# Mutating a nanobody against deoxycytidine triphosphate deaminase

The starting design was a 126-residue nanobody lying across strands and loops of deoxycytidine triphosphate deaminase from Ferroplasmaceae. All structures and binding effects here were computed rather than measured.

Target: MLNDREIEYNVAAGRIISENYSRDSLTPNGYDIRIGDHELDIIKTNSLFFISSLEKFNMPDNIVASLHIKSKYARRGVFASFGFVDAGFIGNLTMAFYNFGEEFRIKRGMKFVQIVFYEIKTPEKNYPGRSGNYQNSEGINVKSPED

Starting nanobody: QVQLQESGGGLVQAGGSLRLSCAASGSVSRTDIFGWYRQAPGKEREFVAGIVGERTTNYADSVKGRFTISRDNAKNTVYLQMNSLKPEDTAVYYCAVAIFNFSGLINFREENMDYWGQGTQVTVSS

Computed backbone of the complex, before any changes:
């Protein structure tokens, strides 16, 4: 799990979040994604709604992420079934939600979803101090599975 | 079952505009995910633009600010307005749809699209 320093280091290198990064959204172990484009300003009870992230992502091939609705909205009955943000993903996130609670208002710039980043393991490499040189895997680069 | 038919392709000079249409027949919903993709000769097919609902859109960097995806749910038709066309935009353009499966993260990767149109040729001369 990347901490705040590791997140900022990657962002400064043009990785993970490539556009519309806000330091105000940084948390000790994650980042609060803000609402970008949205179809509706008022989210009615028992309705499906869609949001694009304000931030643009540029995921390296060794980092994945999980998404978590911020507690403020989850407690009021907003639900989503997220998968992982895959390694290698480039673009703004498009997300779908259900509102099982009372109607509420959204607008551009609201912090709505926390993203949490995880470094994934690469193919096994030689460790220092072992006998002999360890060969690269036979010219095959192992990538994270894609959806 | 859904069937998709693209139209509006053709020959245009650089700097010109075209509007592609994708007419969907069969059972489609406002929640289904539509995308435009293109394939230039000798290249892999690439994402161009996607839409879910009426206004939730996503664009490839190469077309941002020049292309606009839109949707008319009453007509089950998706449009791609292409402005400021460049020779690099020359390709066969495909419309595709994915049936919404209640996943909270909408994915426009072509591998996730369920139905494809036959494609329409766009040629941009210099």
């Amino acid at each position: 799990m990347l901490n705040d320093r590791e997140i900022e280091y990657n962002v400064a290198a043009g990785r993970i979040i490539s556009e519309n990064y806000s330091r105000d959204s940084l948390t000790p172990n994650g980042y609060d994604i803000r609402i970008g484009d949205h179809e509706l300003d008022i989210i009615k009870t028992n309705s499906l709604f869609f949001i694009s992230s304000l931030e643009k992502f540029n995921m390296p091939d060794n980092i994945v992420a999980s998404l978590h609705i911020k507690s403020k909205y989850a407690r009021r009955g907003v639900f989503a079934s997220f998968g992982f943000v895959d390694a290698g993903f480039i673009g703004n996130l498009t997300m779908a939600f259900y509102n099982f609670g009372e109607e509420f208002r959204i607008k551009r710039g609201m912090k709505f979803v926390q993203i949490v980043f995880y470094e994934i393991k690469t193919p096994e490499k030689n460790y220092p101090g072992r006998s002999g040189n360890y060969q690269n895997s036979e010219g095959i680069n192992v990538k994270s599975p894609e959806d | 079952q859904v069937q998709l038919q693209e139209s509006g392709g053709g020959l245009v000079q650089a700097g010109g505009s075209l509007r592609l249409s994708c007419a969907a027949s069969g059972s489609v919903s406002r929640t289904d995910i539509f995308g435009w993709y293109r394939q230039a000769p000798g290249k892999e097919r690439e994402f161009v633009a996607g839409i879910v609902g009426e206004r939730t859109t996503n664009y490839a960097d190469s077309v941002k600010g020049r292309f606009t995806i839109s949707r008319d749910n009453a007509k089950n038709t998706v449009y791609l307005q292409m402005n400021s066309l460049k020779p690099e935009d020359t390709a066969v353009y495909y419309c595709a749809v994915a049936i919404f499966n209640f996943s909270g993260l909408i994915n426009f990767r072509e591998e996730n699209m369920d139905y494809w149109g036959q494609g329409t040729q766009v040629t941009v001369s210099s």

With each chain numbered sequentially, the binder's CDR3 made backbone hydrogen bonds from Gly104 to target Ser81 and Ala96, and from Ile106 to target Thr94. Between them, Leu105 lay against target Val85 and Leu93. Thr31 of CDR1, with Val52 and Thr56 of CDR2, gathered around target Phe50.

## Gly104 to Tyr, Arg109 to Glu

The first round modeled Gly104 to Tyr with Arg109 to Glu, which appeared to impair binding. Tyrosine reached target Phe79, Phe82 and Phe97, but the pose moved and the backbone bond to Ser81 was lost. Glu109 touched target Gly132, whereas arginine had lacked a regular partner.

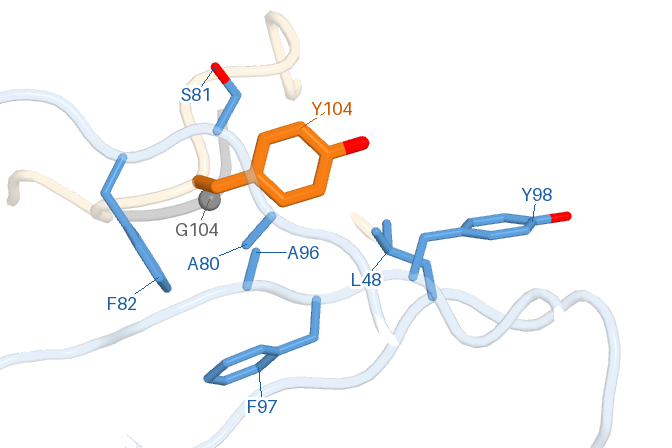
Gly104 to Tyr near target Ser81, Phe82 and Ala96, with the old residue gray, the new orange and the target blue. These views use one predicted model apiece and draw its polar contacts as dashes; a bond that most other predictions lack is treated as absent in the text.

## Val52 to Asn, Asn58 to Ser

After Val52 to Asn and Asn58 to Ser, the predicted grip was far looser than the incumbent's, with no reliable pose. Valine had rested on target Phe50, and Asn58 had hydrogen-bonded to the backbone of target Asn92. Either added polarity beside the ring or serine's shorter reach could have been responsible.

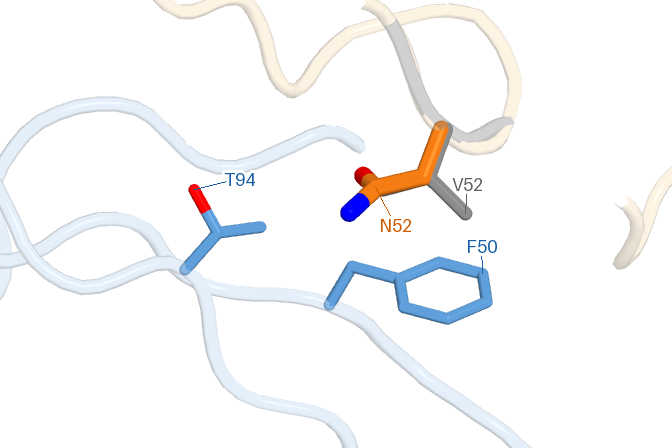
Val52 to Asn, overlaid on the earlier pose, by target Phe50 and Thr94.

## Thr31 to Val, Ile106 to Asp

With Thr31 to Val and Ile106 to Asp, the binder fell far behind in prediction and could not be placed convincingly. Thr31 had touched target Leu48 and Phe50, and Ile106 had covered target Thr94. Valine preserves threonine's shape, so I suspect the cost of burying aspartate.

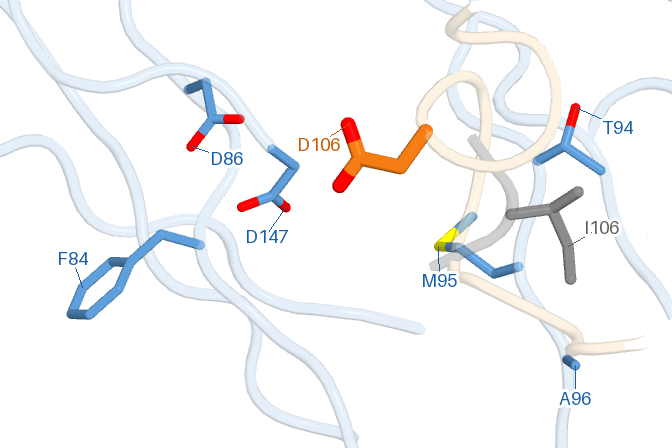
Ile106 to Asp, overlaid on the earlier pose, near target Asp86 and Thr94.

## Val52 to Leu, Gly104 to Ala

Modeling Val52 to Leu with Gly104 to Ala suggested severely impaired binding and left the pose uncertain. Both add bulk, one against target Phe50 and the other where the backbone met target Ser81 and Ala96, so either site may have been crowded.

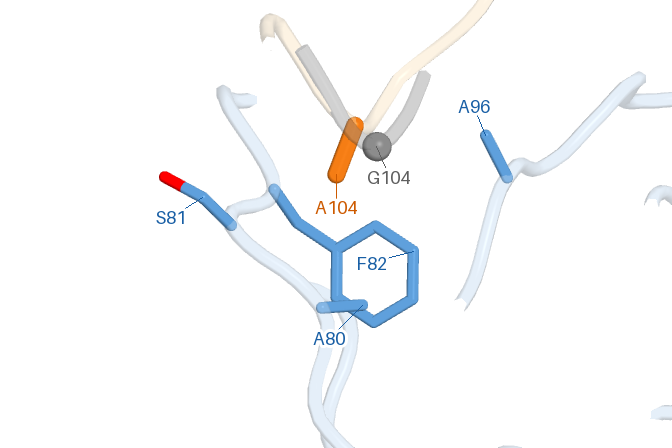
Gly104 to Ala, overlaid on the earlier pose, by target Ser81 and Ala96.

## Glu54 to Asp, Thr56 to Leu

After Glu54 to Asp and Thr56 to Leu, the binder was predicted to hold about as tightly as the incumbent, which stayed. Leucine extended beyond target Phe50 to Asp37, His38 and Ile51. Asp54 gained a backbone hydrogen bond with target Glu39 but kept a like charge beside it, and binder Asn58 exchanged target Asn92 for Thr94.

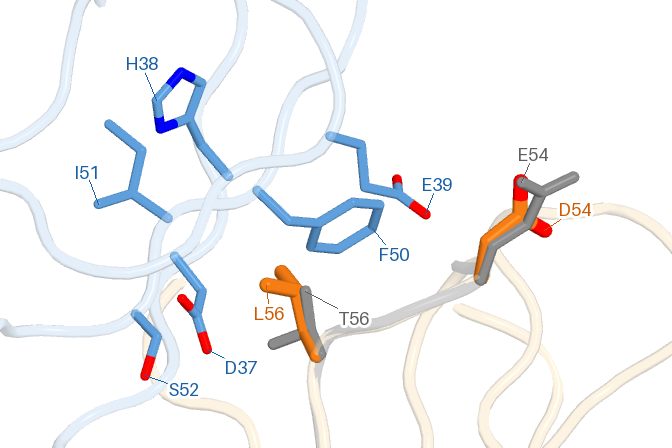
Thr56 to Leu and Glu54 to Asp by target Glu39 and Phe50, with the old binder superposed on the new pose.

## Ser103 to Glu

With Ser103 to Glu, the binder matched the incumbent's computed binding and was set aside. Both residues only grazed target Ser81 and Ala96, suggesting this CDR3 side chain contributed little.

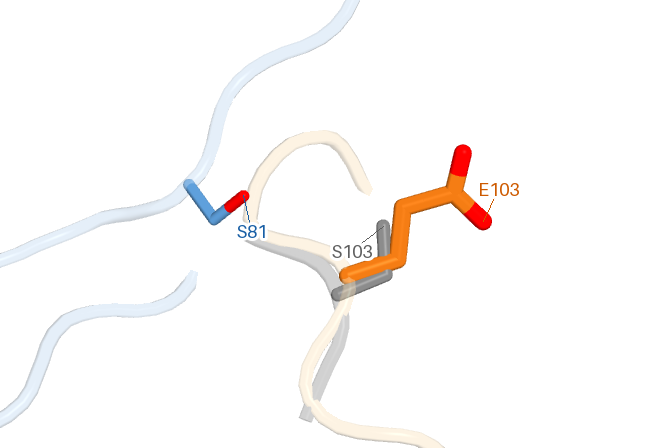
Ser103 to Glu beside target Ser81, with the old binder superposed.

## Arg30 to Pro, Thr56 to Tyr

Arg30 to Pro and Thr56 to Tyr appeared to weaken binding in the model. Tyrosine lay against target Glu39 and Phe50 and hydrogen-bonded to their backbones, but proline gave up arginine's salt bridge to Glu39. The shifted binder also lost its links to target Lys56, Ser81 and Asn92, perhaps outweighing the gains.

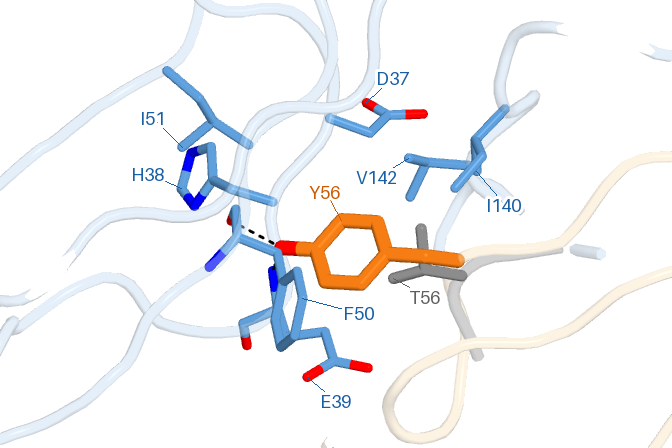
Thr56 to Tyr by target Glu39 and Phe50, with the old binder superposed.

## Gly104 to His

After Gly104 to His, the expected hold was far looser, and no trustworthy pose emerged. Glycine probably permits the close backbone approach to target Ser81 and Ala96, which would also fit the tyrosine and alanine variants.

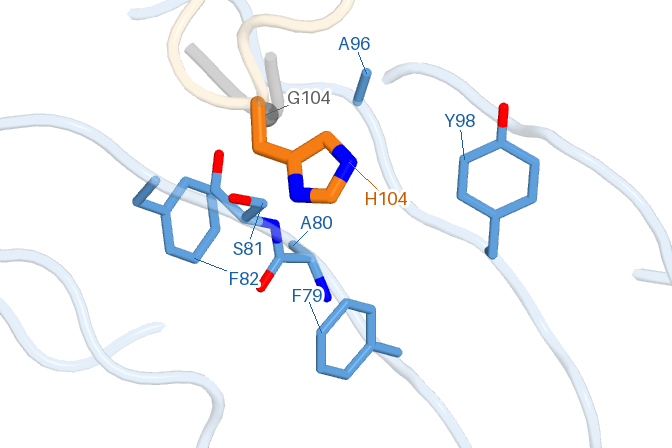
Gly104 to His, overlaid on the earlier pose, by target Ser81 and Ala96.

## Thr31 to Ala, Leu105 to Glu

With Thr31 to Ala and Leu105 to Glu, the binder underperformed the incumbent in prediction. Alanine scarcely reached target Leu48 and Phe50, while glutamate abandoned leucine's contacts with target Val85 and Leu93. Both sites lost hydrophobic packing, a plausible cause.

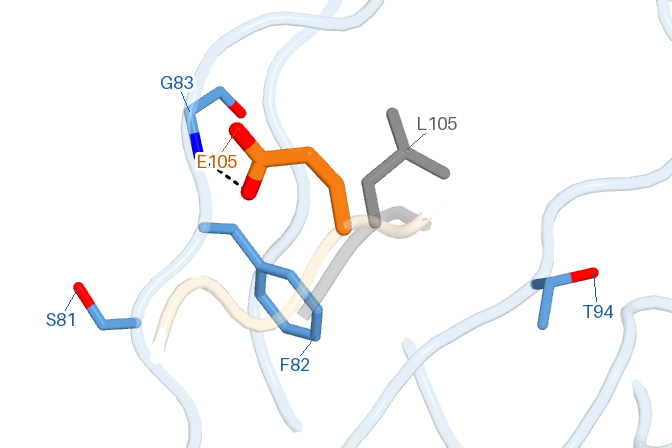
Leu105 to Glu near target Phe82 and Thr94, with the old binder superposed.

## Phe102 to Leu, Ile106 to Leu

Modeled together, Phe102 to Leu and Ile106 to Leu appeared to damage binding greatly, leaving no dependable pose. The originals had leaned on target Tyr98 and Thr94, respectively. Since both replacements are hydrophobic, the aromatic ring or isoleucine's branching may have mattered.

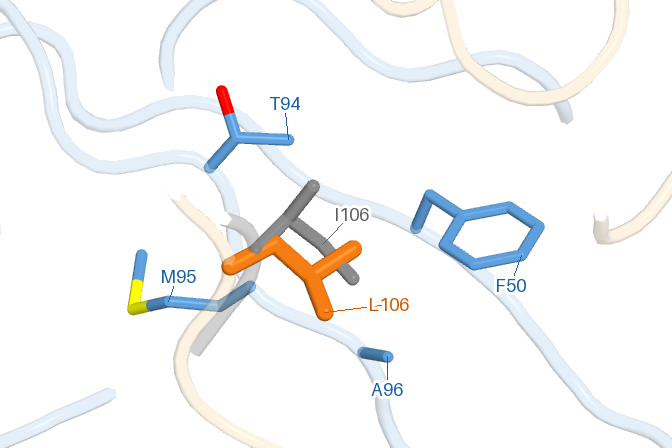
Ile106 to Leu, overlaid on the earlier pose, by target Phe50 and Thr94.

## Val52 to Pro

After Val52 to Pro, the binder was predicted to hold more loosely. Proline kept target Phe50 and added Thr94, but binder Arg30 lost its salt bridge and Thr31 left Phe50. Proline's constrained backbone may have reseated the loops.

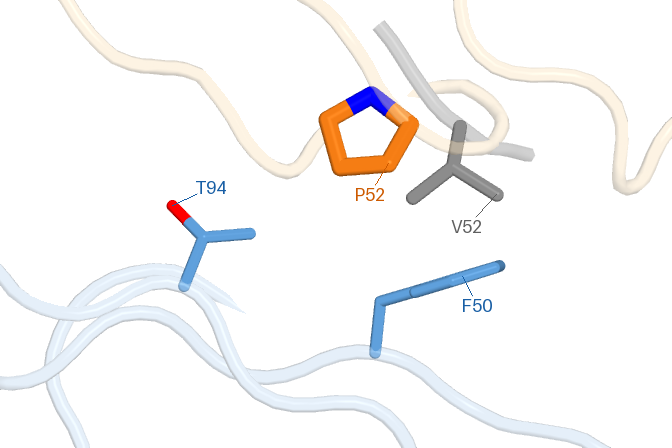
Val52 to Pro by target Phe50 and Thr94.

## Gly53 to Lys, Phe108 to Gly

With Gly53 to Lys and Phe108 to Gly, computed binding fell far below the incumbent's, without a credible pose. The originals had only brushed target Glu39 and Thr94, respectively, so contacts do not explain this. Loop conformation might.

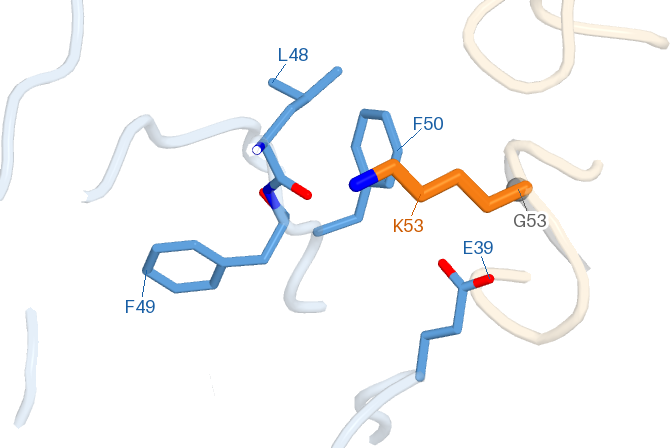
Gly53 to Lys, overlaid on the earlier pose, near target Glu39 and Phe50.

## Leu105 to Phe

Leu105 to Phe appeared to impair modeled binding severely, and the placement became unreliable. Leucine's niche against target Val85 and Leu93 probably could not accommodate a larger, rigid ring.

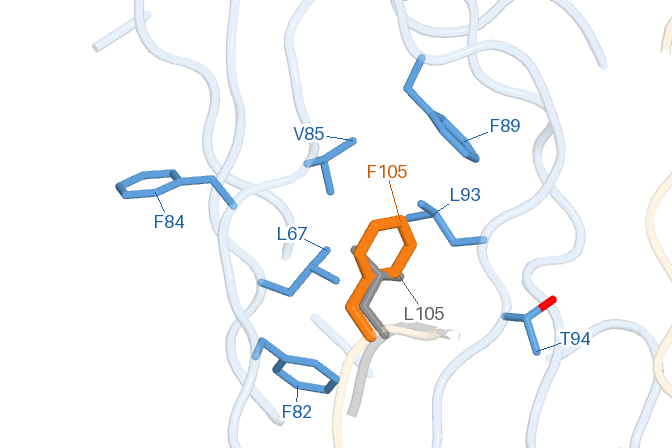
Leu105 to Phe among target Leu67, Val85 and Leu93.

## Asn107 to Lys

After Asn107 to Lys, the binder was predicted to hold more tightly and became the incumbent. Asparagine had made no lasting contact, whereas the longer, positive lysine formed a salt bridge with target Asp86 and a hydrogen bond to the Phe84 backbone. Charge pairing likely helped, though binder Arg55 and Thr56 also gained hydrogen bonds with target Glu39.

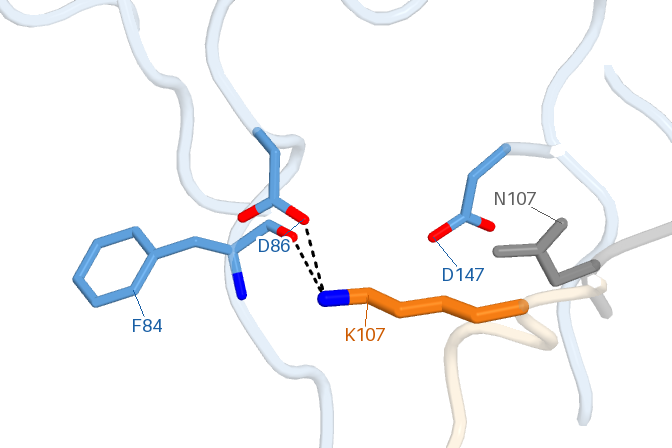
Asn107 to Lys by target Phe84 and Asp86.

## Arg109 to Gly

With Arg109 to Gly, the binder matched the new incumbent in prediction and was not kept. Arg109 had by now acquired its own salt bridge to target Asp86. Losing it cost little, perhaps because Lys107 served the same carboxylate.

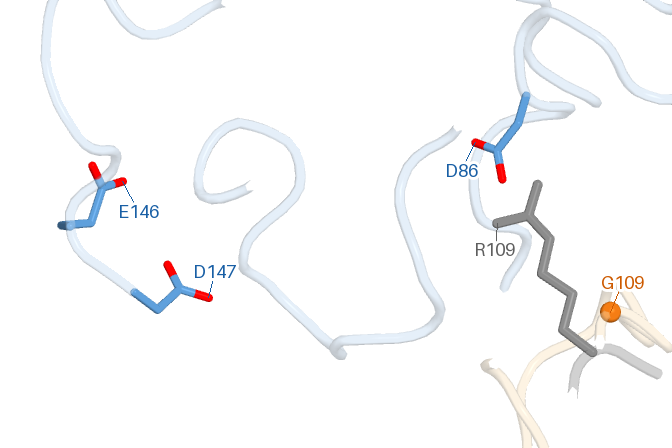
Arg109 to Gly near target Asp86, Glu146 and Asp147.

## Glu110 to Gln

Modeling Glu110 to Gln left binding apparently unaffected, and the incumbent stood. Neither residue engaged the target consistently, so the charge probably mattered little.

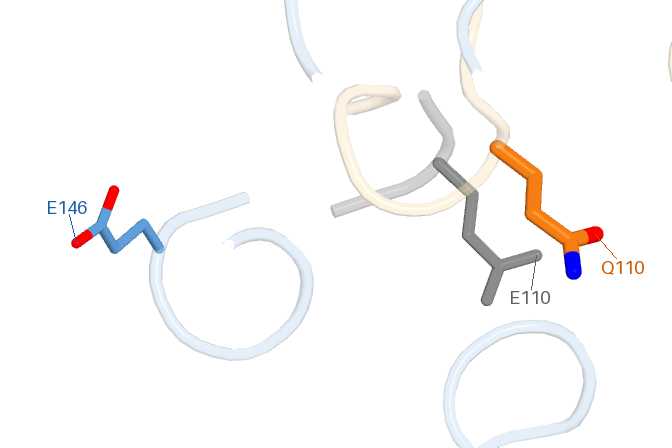
Glu110 to Gln near target Glu146.

## Thr56 to Leu, Arg109 to Gly

After Thr56 to Leu and Arg109 to Gly, the predicted hold was tighter, and both mutations were carried forward. Leucine traded threonine's hydrogen bonds with target Glu39 for broader packing across Asp37, His38, Phe50, Ile51 and Thr94, while glycine again dropped the Asp86 bridge. Binder Phe100 reached target Phe50, and binder Lys64 paired with target Glu19.

Since Gly109 alone had been neutral, leucine likely made the difference here. Its earlier neutral showing alongside Asp54 suggests that the benefit depended on context.

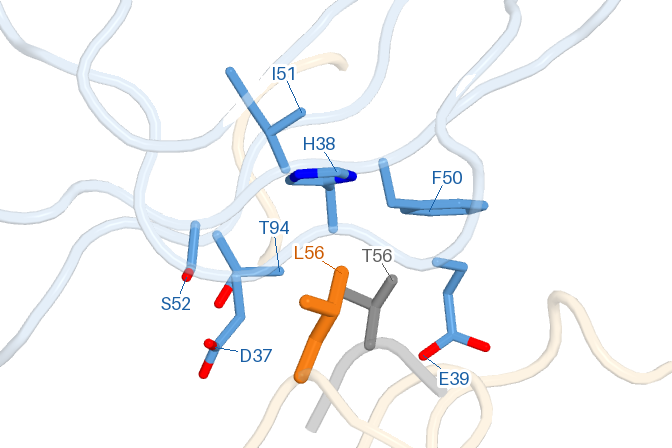
Thr56 to Leu among target Asp37, His38, Phe50 and Ile51.

## Thr31 to Asn, Asn101 to Asp

With Thr31 to Asn and Asn101 to Asp, the binder outperformed the incumbent in prediction, and both were kept. Asn31 rested on target Leu48 and Phe50 as threonine had, and residue 101 had no persistent partner before or after. The contacts neither explain the gain nor assign it to one mutation.

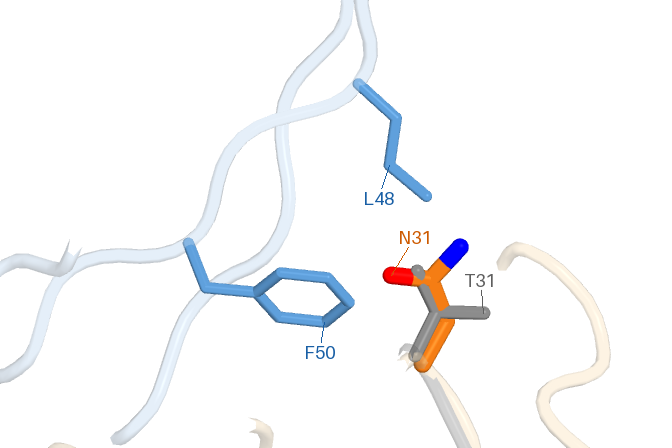
Thr31 to Asn by target Leu48 and Phe50.

## The resulting design

The best design combined Thr31 to Asn, Thr56 to Leu, Asn101 to Asp, Asn107 to Lys and Arg109 to Gly. It was predicted to bind far better than the start, with a confidently modeled interface.

Final nanobody: QVQLQESGGGLVQAGGSLRLSCAASGSVSRNDIFGWYRQAPGKEREFVAGIVGERLTNYADSVKGRFTISRDNAKNTVYLQMNSLKPEDTAVYYCAVAIFDFSGLIKFGEENMDYWGQGTQVTVSS

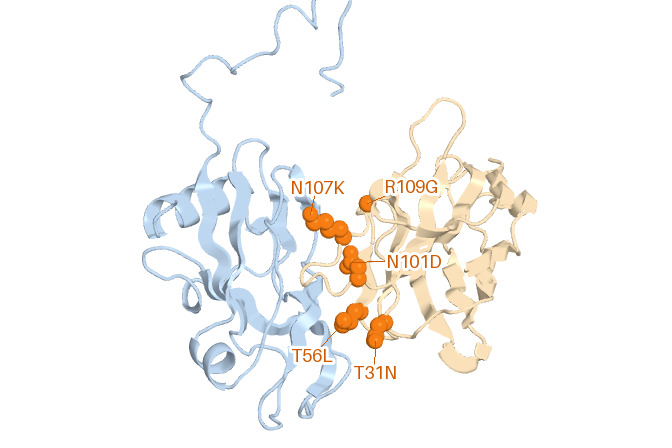
The final complex, with the target pale blue, the binder pale orange and mutated side chains as orange spheres.

## What this target wants

The predictions favor a CDR3 whose backbone bonds to target Ser81, Thr94 and Ala96, with glycine at 104, leucine at 105 against target Leu67, Val85 and Leu93, and probably isoleucine at 106. Binder Phe100 and Phe102 supplied aromatic packing alongside. Around target Phe50, they favor compact valine at 52 and, in the final context, leucine at 56. Lysine at 107 complements target Asp86.

They disfavor a side chain at binder position 104, a ring at 105 and proline at 52. Acids at 105 or 106, and replacing Gly53, Phe102 or Phe108, also look risky, although that evidence came only from paired mutations.